# Nanobody designs against a Tetrahymena thermophila oxalate/formate antiporter protein

Target sequence: MIQQIKKYNNLEEFKSSSLLSHQVLHIDLQESQMGDEDASGLGSALANCINLSNLTLDLSNNQIGDEGASGLGSALANCINLSNLTLYLQQKQFICFGL

Starting nanobody, numbered sequentially along the chain: QVQLVESGGGVVQPGRSLRLSCAASGSITSIDEMGWYRQAPGKQRELVASIIVGNGVTNYADSVKGRFTISRDNSKNTMYLQMNSLKPEDTAVYYCYAWIPIGRTPDRVTLKKYWGQGTQVTVSS

Predicted structure:
Amino acid sequence: MIQQIKKYNNLEEFKSSSLLSHQVLHIDLQESQMGDEDASGLGSALANCINLSNLTLDLSNNQIGDEGASGLGSALANCINLSNLTLYLQQKQFICFGL
Amino acid sequence: QVQLVESGGGVVQPGRSLRLSCAASGSITSIDEMGWYRQAPGKQRELVASIIVGNGVTNYADSVKGRFTISRDNSKNTMYLQMNSLKPEDTAVYYCYAWIPIGRTPDRVTLKKYWGQGTQVTVSS
């Protein structure tokens, strides 16, 4: 069954949304001046999206370091229903994300 | 087109060890991440351990840290979970998974997750 795609371009708006309701999620946070603390908040919110099956996440052109990227990867493991993941990152950050 | 097959489960007494294996086969160009989830009766599936292939970084659930070790054999596309000092709380069906890229460019990756069928681990006195 295909569900409605939910789209966010603001981290705080996403964090305050109905996290359990998201099945197909597009988050565009490119050029949002995100650091490791912001990445941690994003990860915590995503970990609560336990029904999420498809995620597109654009984090390009931010200030997320190796620790923040690794923490995001760990948080996505809690999305047990996630089967499709599209990530936009700078080449260097793919290595840190383990991808 | 990708198949993951777990093996090594069984019934053991508390304090004993088991080693689980997950063999990946099929049309696989690369694997970005592999790991293990478990599901106990009446509970949600939870992450046990993962390994990121590109940098070797591992992650473990707090409940298994110091007792379980995840490792890989690149030559056989096989991942292992060494489970030491097993407790009744570790009783569950263990599932391996792998994230496999279906598209990659310098600034984007698209990954699909594949699951194994599960192997039962029972720890009882």

All structures and binding outcomes here are computed predictions, and none has been measured.

## Design 1: K113N

Binder K113, in CDR3, hydrogen-bonds to the backbone of target L82, rests against S83 and pairs with it backbone to backbone. With asparagine here, the design comes out behind the starting template in the prediction. No reliable pose emerges, so the new contacts are unknown, but asparagine may be too short to replace lysine. The change is dropped.

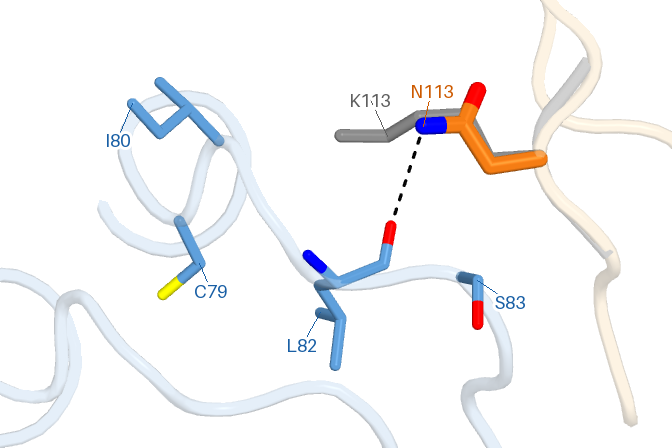
K113N near target C79, I80, L82 and S83, with the old side chain in gray, the new one in orange and target residues in blue. Throughout, dashed lines are the polar contacts of just the one model drawn; a bond that most other predictions lack is treated as absent in the text.

## Design 2: L111G

Binder L111, in CDR3, pairs its backbone with target strand residue L85 and packs against L85 and L99. Glycine is predicted to impair binding severely and is discarded. The model cannot place this nanobody with confidence. Glycine removes the hydrophobic side chain and loosens the backbone, and either could weaken the pairing.

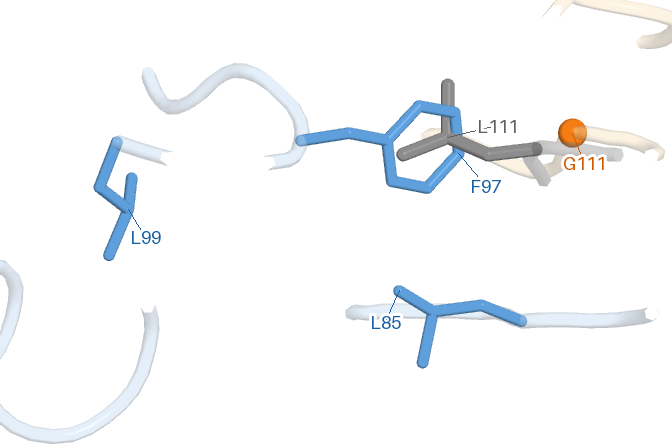
L111G with target L85, F97 and L99.

## Design 3: D32E

In CDR1, binder D32 lies against target L99. Predicted affinity is about the same with glutamate, and the template stands. E32 keeps that contact, and a longer acid presumably suits a leucine no better than a short one.

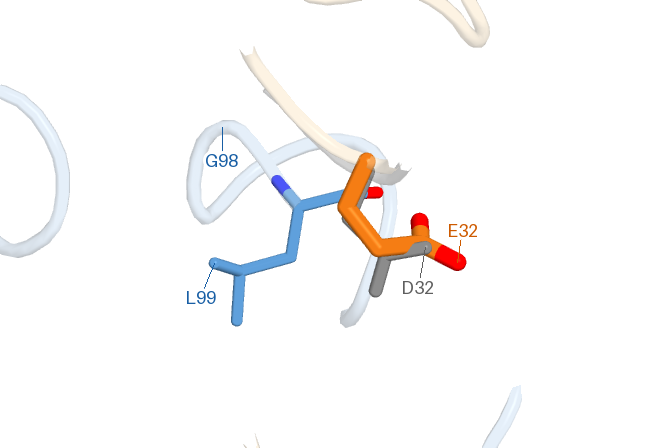
D32E beside target G98 and L99.

## Design 4: V109I

Binder V109, in CDR3, makes a backbone hydrogen bond with target L87 and packs against L87 and F94. Isoleucine comes out level in the prediction and is not adopted. It keeps the bond and the F94 contact, though not the packing on L87. Both side chains are β-branched and hydrophobic, so they probably serve a strand pairing equally well.

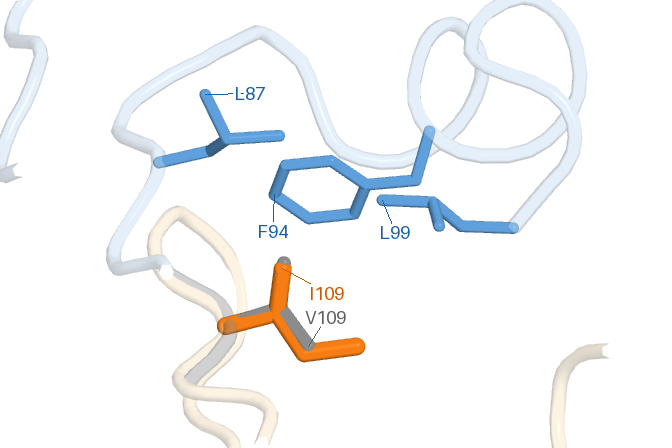
V109I with target L87, F94 and L99.

## Design 5: N55L

Binder N55, in CDR2, only grazes target I95. By the model, the leucine variant is about as likely to bind, so asparagine stays. L55 settles against target I95 and C96, but this added contact brings no evident benefit.

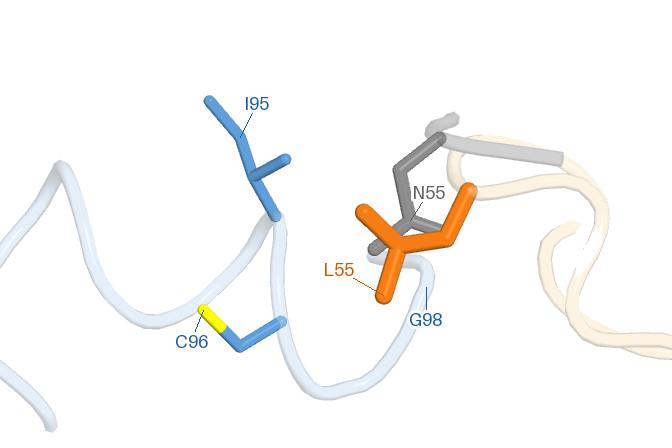
N55L near target I95, C96 and G98.

## Design 6: V57R

Binder V57, also in CDR2, has no consistent contact with the target. Arginine is predicted to improve binding, and this design becomes the template. R57 just brushes target helix residue S70, which hardly explains the gain. Its length and positive charge may suit a helix that also carries target E67.

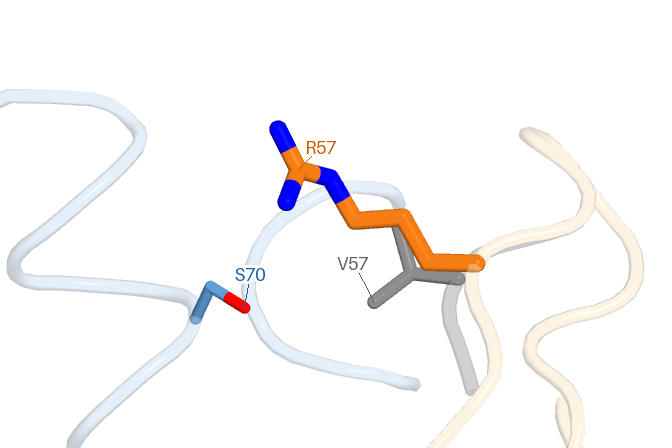
V57R beside target S70.

## Design 7: R104I

In CDR3, binder R104 makes no lasting contact with the target. Predicted affinity is lower with isoleucine, and the change is rejected. I104 does not engage the target either, so the contacts leave the loss unexplained. An effect on loop shape or charge is possible.

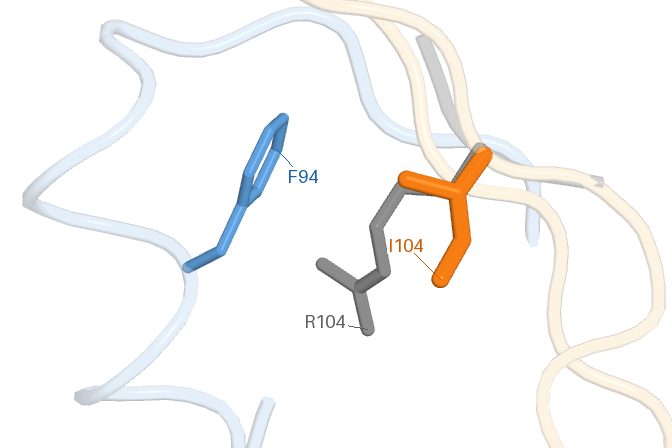
R104I near target F94.

## Design 8: L111M

In the current template, binder L111 pairs its backbone with target L85 and packs against L99. Methionine leaves predicted binding essentially unchanged and is not kept. It preserves both interactions, suggesting that another sizeable hydrophobic side chain can do the job. Binder R45 and K113 also pick up contacts with target I80, to no net advantage.

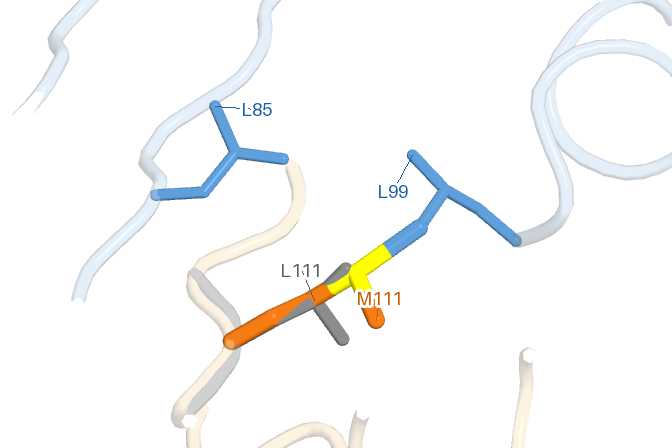
L111M with target L85 and L99.

## Design 9: P106L

Binder P106, in CDR3, lightly touches target L89, Q91 and F94. The leucine design ties with the template in the prediction, so proline remains. L106 has the same faint contacts, consistent with a tolerant position at the margin. Elsewhere, binder Y37 loses its hydrogen bond to the backbone of target A77.

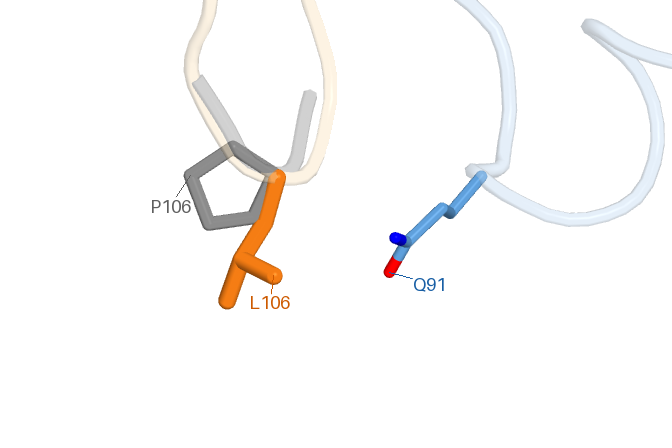
P106L beside target Q91.

## Design 10: D32F

Binder D32 still rests against target L99. Phenylalanine is predicted to boost binding greatly, and the design replaces the template, carrying V57R with it.

F32 packs against target G98 and L99, while binder I52 gives up G98. Further packing appears between binder L47 and target A77, binder R57 and target S70, and binder L111 and target L85. An aromatic ring probably covers this nonpolar surface without the cost of stripping water from an acid, and may seat the whole nanobody more closely.

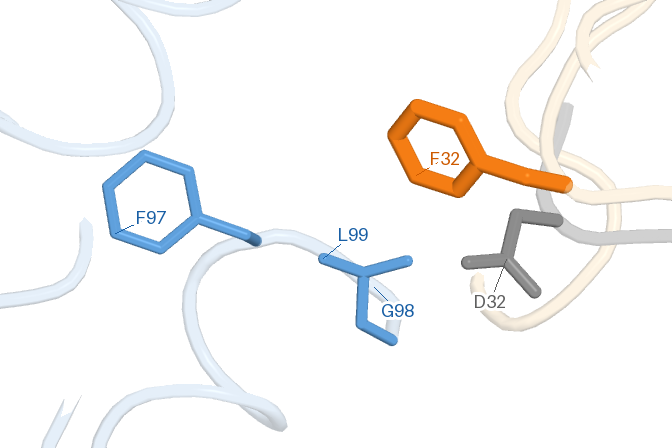
D32F with target F97, G98 and L99.

## Design 11: L111G

With F32 present, binder L111 packs against target L85 and pairs with its backbone. By the model, the glycine variant is far less likely to bind, and leucine is retained. G111 keeps the backbone hydrogen bond but loses the packing. The bond alone therefore seems insufficient, and the position probably needs a side chain that covers the target's leucine and steadies the strand.

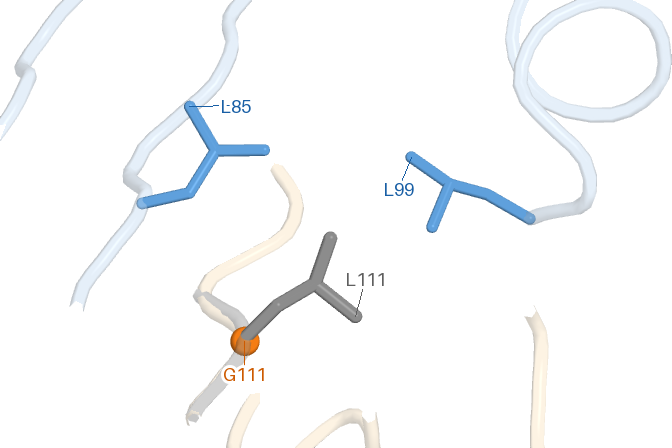
L111G beside target L85 and L99.

## Design 12: Y97F

Binder Y97, at the base of CDR3, makes only glancing contact with target A77. Predicted affinity barely moves with phenylalanine, and the template is unchanged. The new ring packs against A77, binder F32 shifts from target G98 to target F97, and binder R104 meets target F94. The tyrosine hydroxyl appears to matter little.

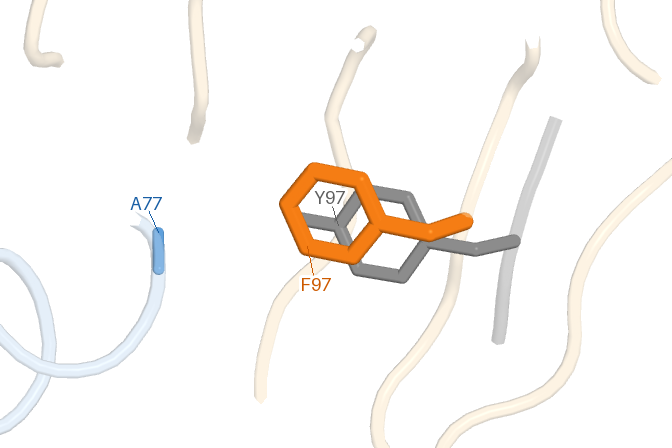
Y97F beside target A77.

## Design 13: V109I

Binder V109 now packs against target F94 and L99 while pairing with the backbone of L87. Isoleucine comes out neither ahead nor behind in the prediction, so valine stays. All these contacts persist, suggesting that the site has room for the extra carbon but gains nothing from it.

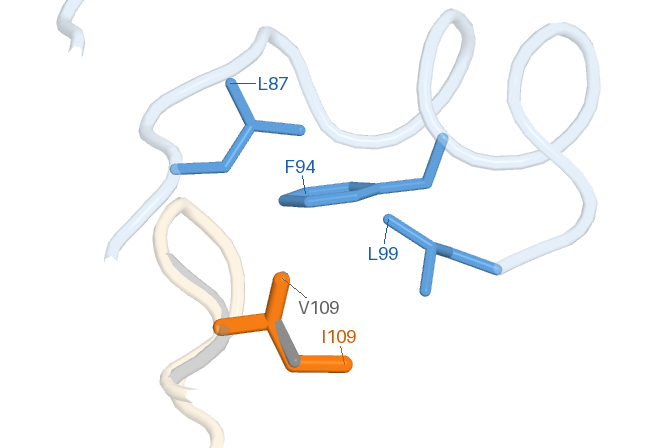
V109I among target L87, F94 and L99.

## Design 14: E33M

Binder E33, in CDR1, skims target helix residue A77. The methionine design comes out ahead in the prediction and becomes the template, adding E33M to V57R and D32F.

M33 packs against A77. Its neighbour F32 leaves target G98 and gains G73, L85 and F97, while binder T110 loses a hydrogen bond to target T86. Removing a charge beside a nonpolar helix face likely helps directly, and may also let the adjacent ring sit deeper.

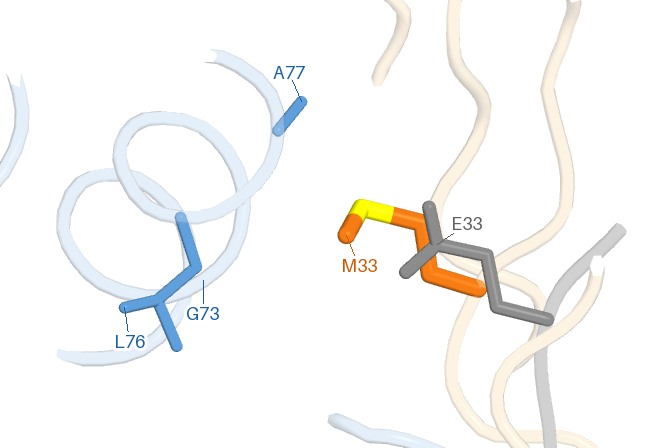
E33M with target G73, L76 and A77.

## Design 15: T110Q

Binder T110, in CDR3, has only marginal contact with target L85 and T86. Glutamine makes no appreciable difference to predicted binding and is set aside. Q110 lies against T86. Side chains alternate along a strand, so this one probably points away from the hydrophobic face used by binder V109 and L111.

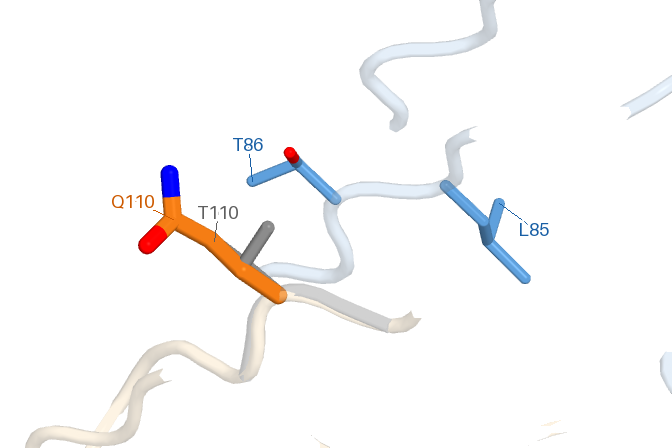
T110Q beside target L85 and T86.

## Design 16: I31V

In CDR1, binder I31 sits at the fringe of target F97, G98 and L99. The model rates valine about as likely to bind, and isoleucine remains. V31 is similarly peripheral, so the lost carbon probably contributed little.

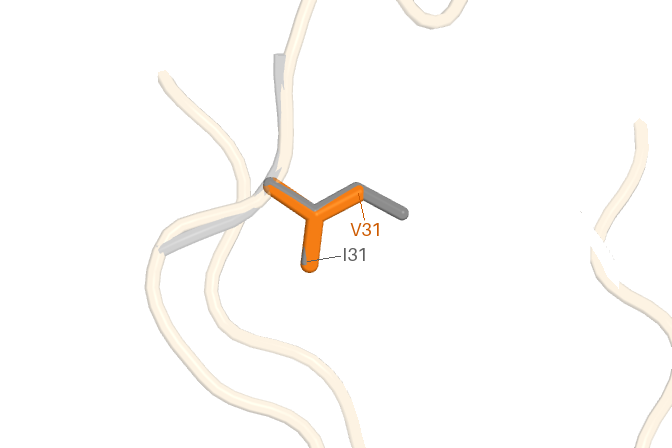
I31V, with no target residue close enough to be drawn.

## Design 17: F32N

Binder F32 packs against target G73, L76, L85, F97 and L99. Asparagine is predicted to diminish binding sharply and is rejected.

N32 hydrogen-bonds to the backbone of target F97 and G98, but of the ring's packing only L99 survives. Binder L47 loses target A77, and binder I52 loses S70 and G73, although binder T110 regains its bond to target T86. The new hydrogen bonds apparently cannot replace hydrophobic bulk, in line with aspartate and glutamate at this position.

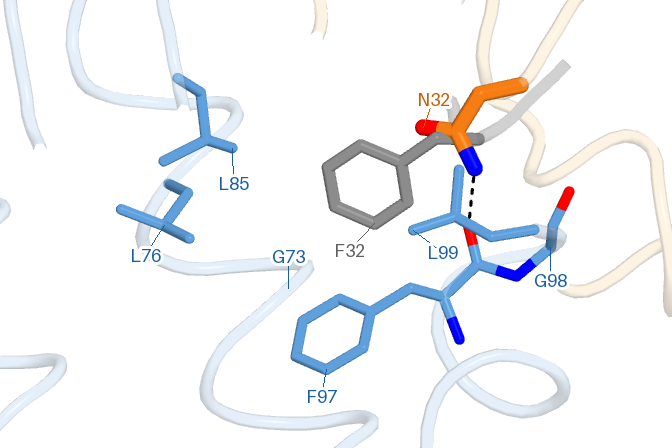
F32N among target G73, L76, L85, F97, G98 and L99.

## Design 18: L111M

Binder L111 now packs against target L85, L87 and L99, with its backbone bonded to L85. Predicted affinity is on a par with methionine, and leucine stays. M111 retains all these contacts, again suggesting that the two are interchangeable here. Binder T110 bonds to target T86, while binder F32 loses touch with target L85.

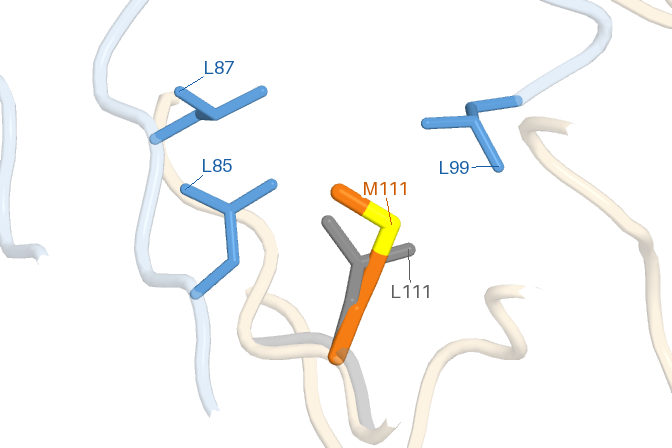
L111M with target L85, L87 and L99.

## The final design

The best design overall is design 14, which carries D32F + E33M + V57R. It comes out far ahead of the starting nanobody in the prediction, and its interface is modelled with confidence.

Final sequence: QVQLVESGGGVVQPGRSLRLSCAASGSITSIFMMGWYRQAPGKQRELVASIIVGNGRTNYADSVKGRFTISRDNSKNTMYLQMNSLKPEDTAVYYCYAWIPIGRTPDRVTLKKYWGQGTQVTVSS

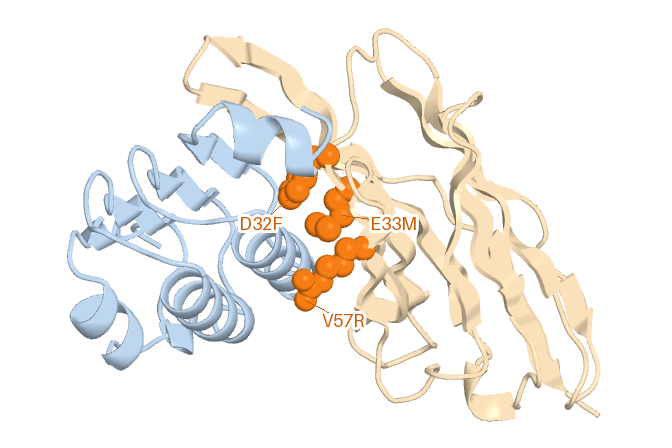
The whole final complex, with the target in pale blue, the binder in pale orange and side chains that differ from the start as orange spheres.

## What this target wants from a binder

The predictions favor a CDR3 that pairs along the target's strand, with binder D107, V109, L111 and K113 bonding backbone to backbone with target L89, L87, L85 and S83, respectively. Position 111 calls for a sizeable hydrophobic side chain, leucine or methionine, and 109 accepts valine or isoleucine. Lysine is preferred to asparagine at 113, where it reaches the backbone of target I80 and L82. Binder W99 and R108 also pack along this stretch, though neither was varied.

The largest predicted gain comes from an aromatic ring at binder position 32, set among target G73, L76, L85, F97 and L99. Beside it, methionine is favored over glutamate at 33, against target A77. Binder Y37, R45, L47 and I52, all untested, extend the contact over the target's helix and I80. Arginine is favored over valine at 57 and forms a salt bridge with target E67 in the final model. There, binder R104 bonds to the backbone of target L99, a possible reason to keep it.

The predictions argue against glycine at binder position 111, acidic or small polar residues at 32, an acid at 33, asparagine at 113 and isoleucine at 104. The changes tried at binder positions 31, 55, 97, 106 and 110 are neutral, even where they add packing. The model chiefly rewards hydrophobic cover of the patch between the target's helix and strand, with the backbone pairing kept intact.